A nanobody against a Halorubrum DUF7344 protein

Our target is a DUF7344 domain-containing protein from Halorubrum, or possibly one domain of it. The site consists of two helical stretches and their adjoining loops, one near each end of the chain.

The target sequence is: MGAYTSEEIDRRLALLAQSERRAIIRYLRESEADTVPVGEITRHLRESDATRDGRDDIAIELHHNHLPSLATTSVLDFDSSSEAVRYNGDELVEMLLESIPEPHTAVG

The starting nanobody, numbered sequentially along its chain, is: QVQLQESGGGLVQAGGSLRLSCAVSGITFSIYNMYWYRQAPGKQRELVAIIAALGSTLYADSAKGRFTISRDNTKNTVYLQMDNLKPEDTAVYYCNAYASERFYWGQGTQVTVSS

Folding the sequences together gives this model.
């Protein structure tokens, strides 16, 4: 892991505070494909309880908010013209993600 | 009231070792990640190591292979074993917890490595 200031860590934790962004990363980590179409991510978010918004709202937020915000880190690349995401992984982001509990964990 | 208290700093010759400790109270220690940071004179505070609640670890490149972070959940304490110390490791070392969307900091402990 490279050199990170405490302010850079705080910024990454703030980025990960949104449940949709955590769900996007968790989904992409489990994908075997190098590149994932945005439509597949949209479908995943609709099927999970990560958002309460309608289907059009999910796609709009993904394109204009979540994917661009996550792409400011090294965790993924977002190509808006081809509507595709490449997951790179990021040891720091993934470690910080483990510190954030999810509402639906474990038991059933 | 959350309290973090570092200890174990001091003066050591290059090549030597120190073990830092950080005692934590006021939170449920076992469920949070714990962090070590350091701040050298004239520099910004930088991350040294993370240990997750479940025990996985991540190290800054400057610490890999020389420093070991560990935790003892029965003592609510996180440790930083620092081996093969170099003058560049001279800094105030802080432990830190991120809980309930806020950071909690210790007072820091000075580590000085002489050449």

All the structures and binding effects here are predicted by computer, and none has been measured.

At the start, the nanobody's framework lies along the target's N-terminus. Binder Arg45, Leu47 and Asp61 form backbone hydrogen bonds with target Ser6, Tyr4 and Met1, respectively. CDR1 and CDR2 meet the target helix running from Glu91 to Ser99, while CDR3 reaches target Asp10 and Leu13. Each mutant is built on the running best and compared with it.

We begin with N33A in CDR1, plus A53R and L54S in CDR2. This mutant is expected to be a stronger binder. Binder Ala33 rests against target Ser99 as the asparagine did, and binder Tyr35 gains a hydrogen bond to that serine. Binder Ser54 now grazes target Glu98, while position 53 has no steady contact before or after. A smaller residue at 33 may let the tyrosine settle in, though we cannot separate the three effects. All three mutations are carried forward.

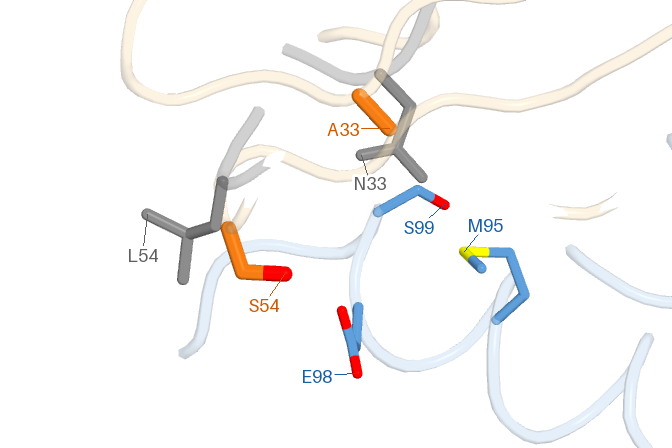
N33A and L54S near target Met95, Glu98 and Ser99, with old side chains gray, new ones orange and target residues blue. Each close-up shows one of several predicted models, with close polar atoms joined by dashes; the text goes by what most predictions agree on, which may be fewer bonds.

Next come T28I and Y32N, both in CDR1, and the modelled interaction gets much weaker. No reliable binding arrangement emerges, so there are no new contacts to inspect. Binder Thr28 had no steady partner and Tyr32 only brushed target Pro101, which does little to explain the loss.

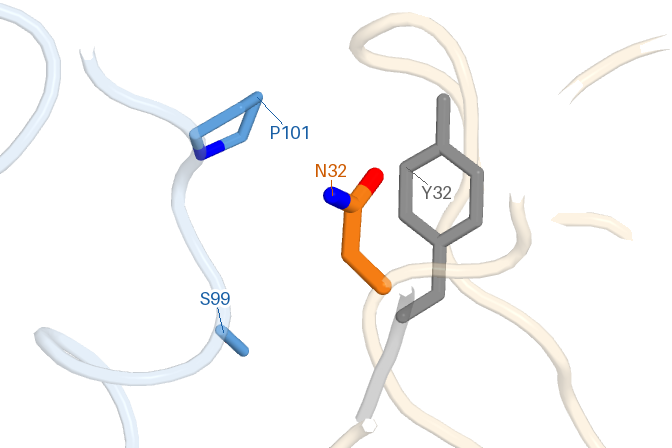
Y32N beside target Ser99 and Pro101.

With Y35F in CDR1 and S54P in CDR2, the mutant comes out far behind in the prediction. Its placement on the target is uncertain. Phenylalanine keeps the ring that lay against target Leu96 but lacks the hydroxyl for bonding to target Ser99. Proline could also distort CDR2 near target Glu98, so either mutation may be responsible.

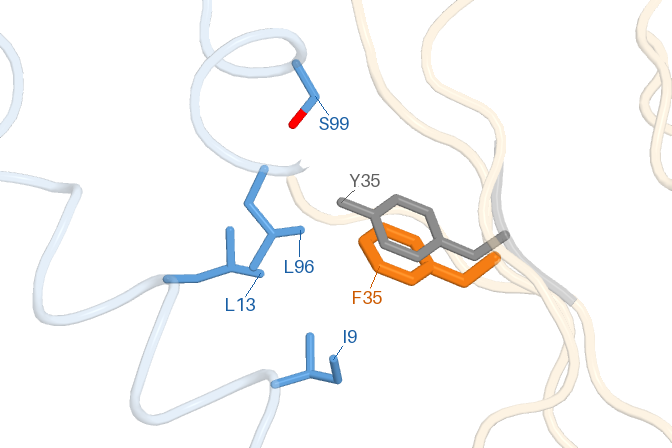
Y35F with target Ile9, Leu13, Leu96 and Ser99.

Now we take Y35H, L58E and Y98V, one in each CDR. A weaker binder is expected. Binder His35 keeps the hydrogen bond to target Ser99 but loses target Leu96. In the binder, Leu58 touched target Met1, Glu91, Leu92 and Met95, whereas glutamate keeps only Met95, plausibly because a charge suits this largely greasy patch poorly. Binder Val98 retains target Leu13 and adds target Ile100.

The nanobody also shifts. Binder Tyr37 moves from target Ser6 to Ile9, and binder Gln44 picks up target Ala3 and Tyr4, but binder Arg45 loses both its packing and its backbone bond with target Ser6. We keep the running best.

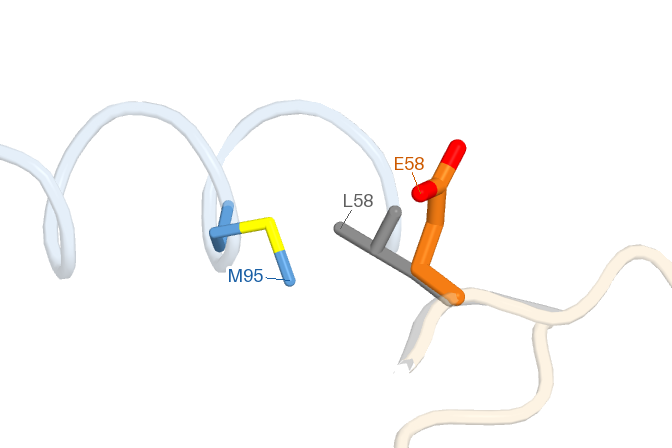
L58E beside target Met95, with the old binder laid onto the new pose.

S54R and S56W change two CDR2 serines, and the modelled interaction becomes far weaker. These residues only skimmed target Glu98 and Met95, respectively. Arginine might seem a natural partner for glutamate, but the mutant finds no convincing fit. Perhaps there is too little room for so much added bulk.

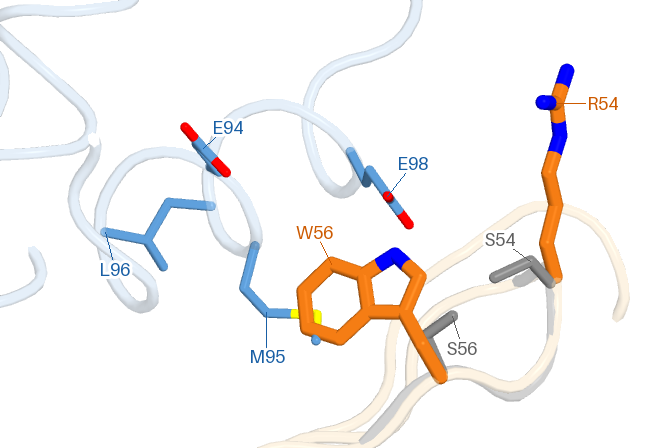
S56W and S54R near target Glu94, Met95 and Glu98, overlaid on the earlier pose.

The combination A33K, I50L and Y98L, spread across the three CDRs, is expected to bind much more weakly. The original side chains sat against target Ser99, Met95 and Leu13, in that order, and the mutant has no dependable pose. A long, charged lysine may crowd the space alanine occupied, while the two leucines alter the shape of hydrophobic contacts.

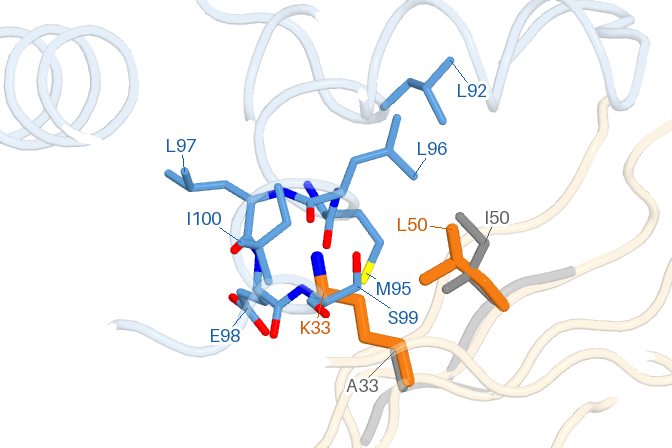
A33K and I50L facing target Met95, Leu96 and Ser99, overlaid on the earlier pose.

Consider Y35R, L58E and Y98W together. In the prediction, they put the mutant far behind, without a settled position on the target. Two charges now replace binder residues that covered target Leu96, Leu92 and Met95, and burying charge against such side chains is usually costly. Tryptophan also needs more room at target Leu13 than tyrosine did.

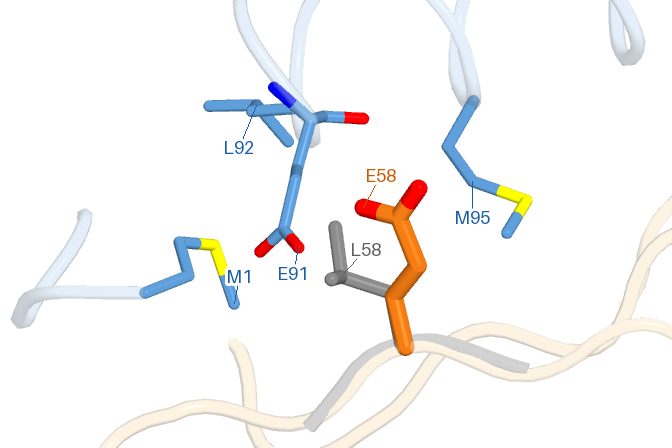
L58E among target Met1, Glu91, Leu92 and Met95, overlaid on the earlier pose.

Within CDR2, we have I50N, S54G and Y59L, for which the modelled interaction weakens greatly. No trustworthy complex forms. Binder Ser54 and Tyr59 made only glancing contacts, with target Glu98 and Met1, but binder Ile50 lay against target Met95. Giving that methionine a polar neighbour is one plausible cause, and a glycine could also loosen the loop.

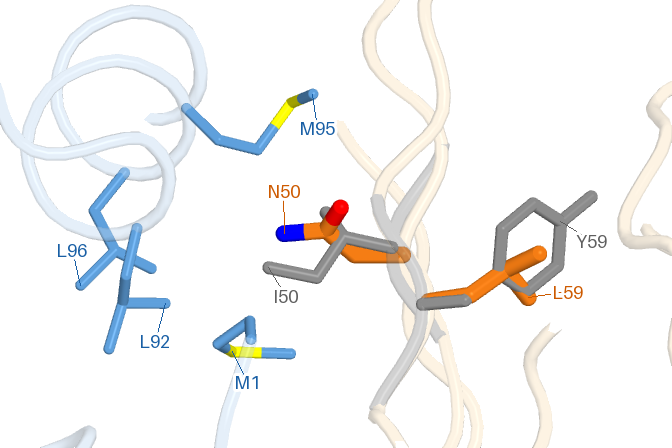
I50N and Y59L near target Met1, Leu92 and Met95, overlaid on the earlier pose.

Y32R, A52G and Y98W again alter all three CDRs, and we expect a far weaker binder. Glycine removes the methyl group that met target Glu98, arginine replaces a ring at the edge of target Pro101, and tryptophan enlarges the ring at target Leu13. With the docking unresolved, we cannot tell which matters most.

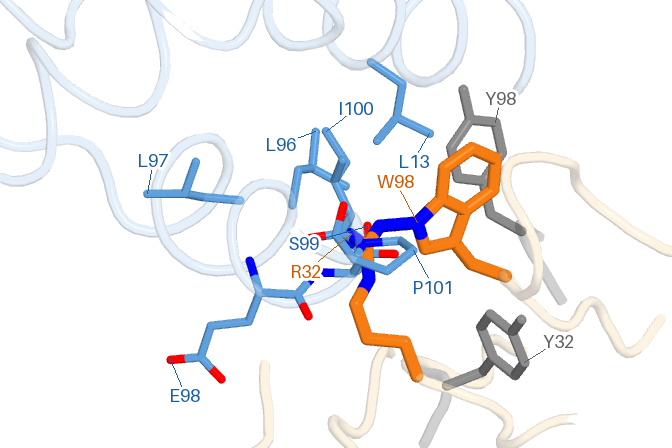
Y32R and Y98W near target Leu13, Ser99 and Pro101, overlaid on the earlier pose.

Pairing S54L in CDR2 with Y98R in CDR3 leaves the mutant far behind in the prediction. Its binding geometry is unclear. The first mutation restores the starting leucine near target Glu98. The second trades an aromatic ring for a charge beside target Leu13, which may be a poor match even with target Asp10 nearby.

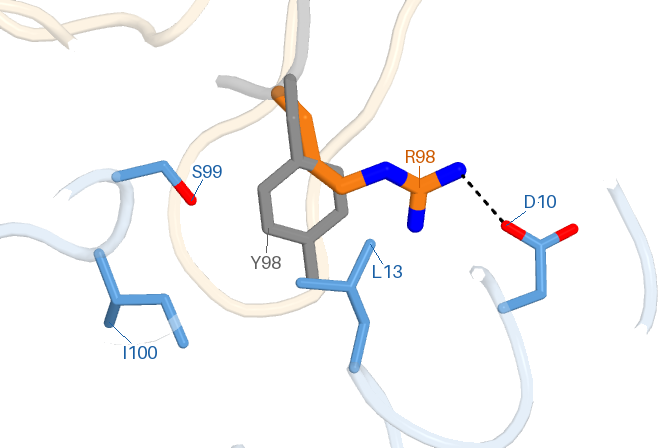
Y98R with target Asp10, Leu13, Ser99 and Ile100.

For I50S and S56D, both in CDR2, the modelled interaction is much weaker. No clear pose survives. Both binder positions bordered target Met95, with Ile50 making the firmer contact. Serine offers less hydrophobic surface there, and aspartate brings a negative charge toward a helix that already carries several glutamates.

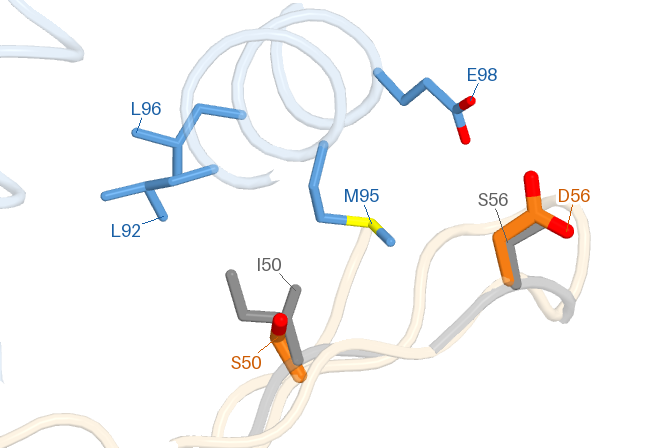
I50S and S56D near target Met95 and Glu98, overlaid on the earlier pose.

The next mutant carries S54T and S56T in CDR2 and Y98R in CDR3. It is expected to be a much weaker binder, and it cannot be placed with confidence. The threonines add just a methyl group each at light contacts with target Glu98 and Met95. That makes the lost ring at target Leu13 a reasonable suspect, although Y98R is never tested alone.

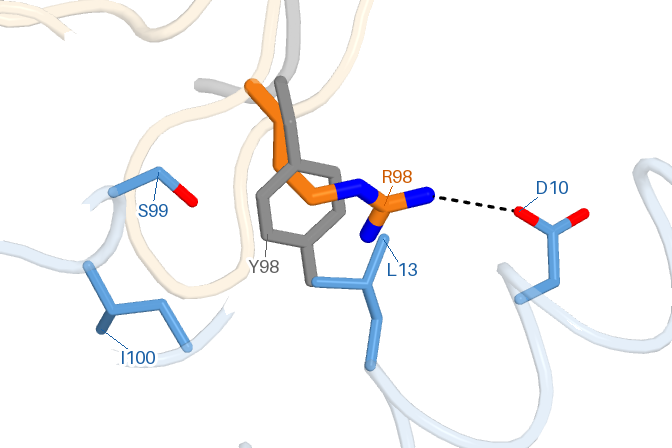
Y98R surrounded by target Asp10, Leu13, Ser99 and Ile100.

L58I and Y59D, neighbours in CDR2, come out far behind in the prediction. Again we have no reliable complex to examine. Isoleucine branches closer to the backbone than leucine and may fit less well among target Met1, Glu91, Leu92 and Met95. Equally, aspartate removes a ring that lightly touched target Met1 and might have supported the nanobody's own fold.

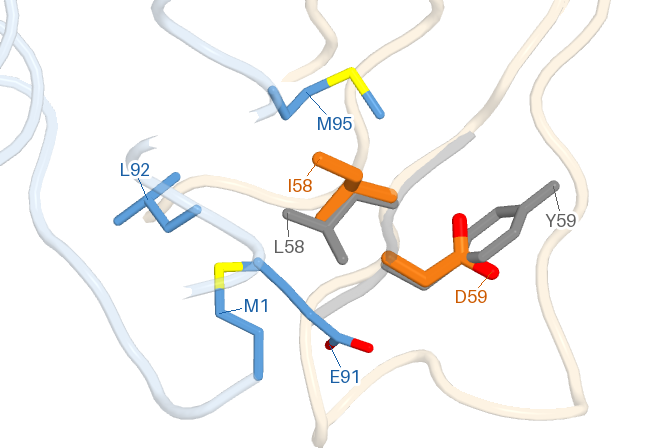
L58I and Y59D near target Met1, Glu91, Leu92 and Met95, overlaid on the earlier pose.

With S54D in CDR2 and F103Y in CDR3, the modelled interaction gets far weaker. The nanobody has no well-defined seat on the target. Binder Asp54 could repel target Glu98, and tyrosine lengthens a side chain that already pressed against target Asp10 and Leu13. Either could contribute.

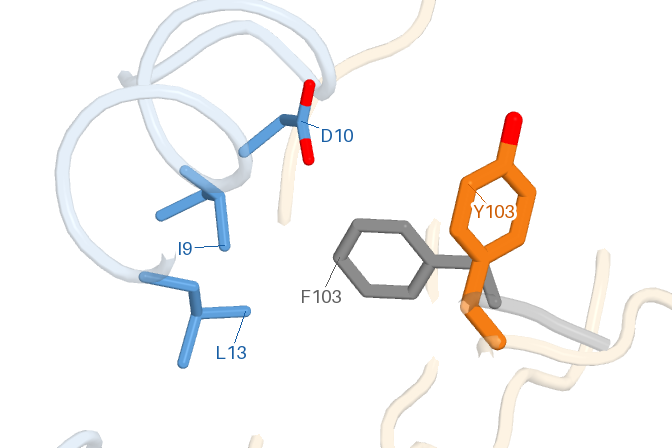
F103Y beside target Ile9, Asp10 and Leu13, overlaid on the earlier pose.

S100G and F103Q both lie in CDR3, and this mutant is expected to be a far stronger binder. Binder Gln103 gives up the phenylalanine's packing against target Asp10 and Leu13 and instead hydrogen-bonds to Asp10. An amide is a natural partner for a carboxylate. Binder Gly100 lightly touches target Ser99, Ile100 and Pro101, where serine had no steady contact, so glycine may let the loop approach more closely.

Elsewhere, binder Arg45 adds a hydrogen bond to target Ser6 and binder Tyr98 gains contact with target Ser99, while binder Trp105 leaves target Ser6. The credit belongs to the pair, and both mutations enter the running best.

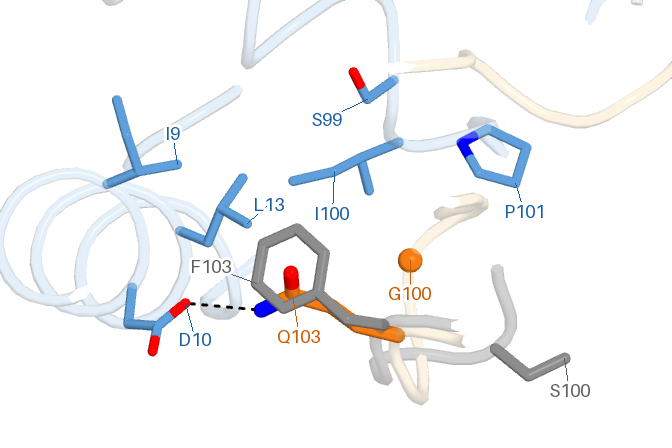
F103Q and S100G with target Asp10, Leu13, Ser99, Ile100 and Pro101.

Turning to R53K, T57N and Y59A in CDR2, we see the mutant fall far behind in the prediction. It has no credible pose. In the running best, binder Arg53 now lies against target Pro101, binder Thr57 grazes target Met95, and binder Tyr59 makes a backbone hydrogen bond with target Met1. Lysine keeps the charge but lacks arginine's flat end. Alanine could still make the backbone bond, so any harm it does may be indirect.

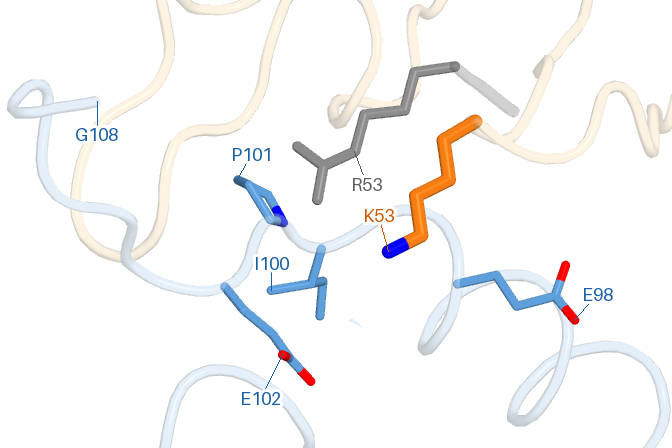
R53K near target Glu98, Ile100, Pro101 and Glu102.

Y98V and A99L alter adjacent CDR3 residues, and the modelled interaction becomes much weaker, with no secure placement. Valine has less reach than the binder tyrosine that spanned target Leu13 and Ser99. Leucine may also crowd target Ser99 and Pro101, which the binder's alanine only brushed. Neither mutation is kept.

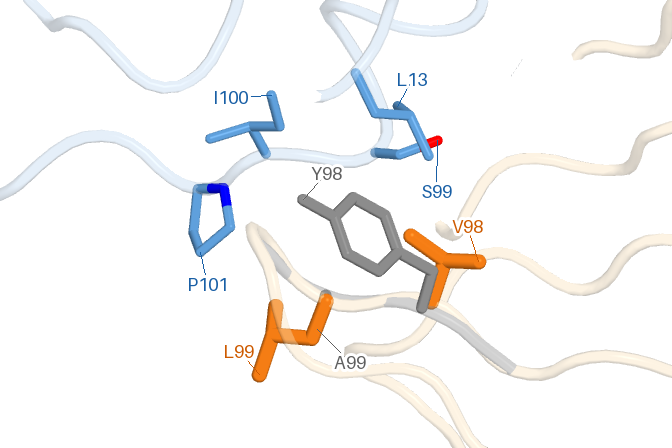
Y98V and A99L near target Leu13, Ser99 and Pro101, overlaid on the earlier pose.

The overall best design therefore carries N33A, A53R, L54S, S100G and F103Q. It has a confidently modelled interface and comes out far ahead of the start in the prediction.

Its sequence is: QVQLQESGGGLVQAGGSLRLSCAVSGITFSIYAMYWYRQAPGKQRELVAIIARSGSTLYADSAKGRFTISRDNTKNTVYLQMDNLKPEDTAVYYCNAYAGERQYWGQGTQVTVSS

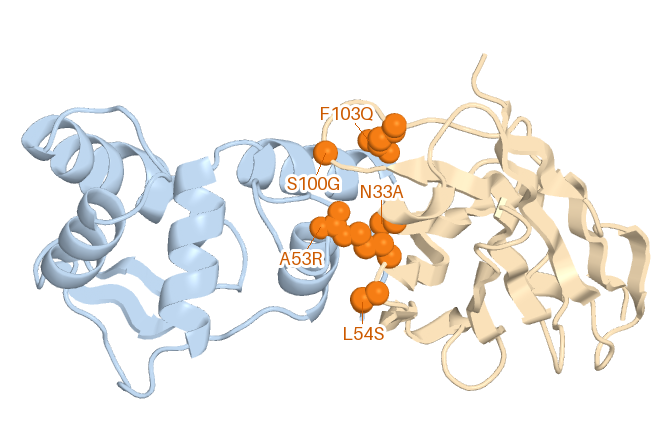
The final complex, with the target pale blue, the binder pale orange and side chains that differ from the start as orange spheres.

So what does this target want? The predictions favor a framework that follows the target's N-terminus, with binder Arg45, Leu47, Tyr59 and Asp61 making backbone hydrogen bonds to target Ser6, Tyr4 and Met1. They favor hydrophobic side chains in the middle: binder Ile50 and Leu58 around target Met95, Tyr35 on target Leu96, and Tyr98 on target Leu13.

Around that core, they favor well-placed polar partners, with binder Tyr35 bonding to target Ser99, Ser54 to target Glu98, and Gln103 to target Asp10. Small residues suit binder positions 33, 52, 99 and 100, and binder Arg53 lies against target Pro101.

The predictions argue against charges on the hydrophobic patch, small polar residues at binder position 50, added bulk or negative charge at 54 and 56, and replacing either binder Tyr35 or Tyr98. Since every mutant changes several residues at once, these preferences are inferences from combinations.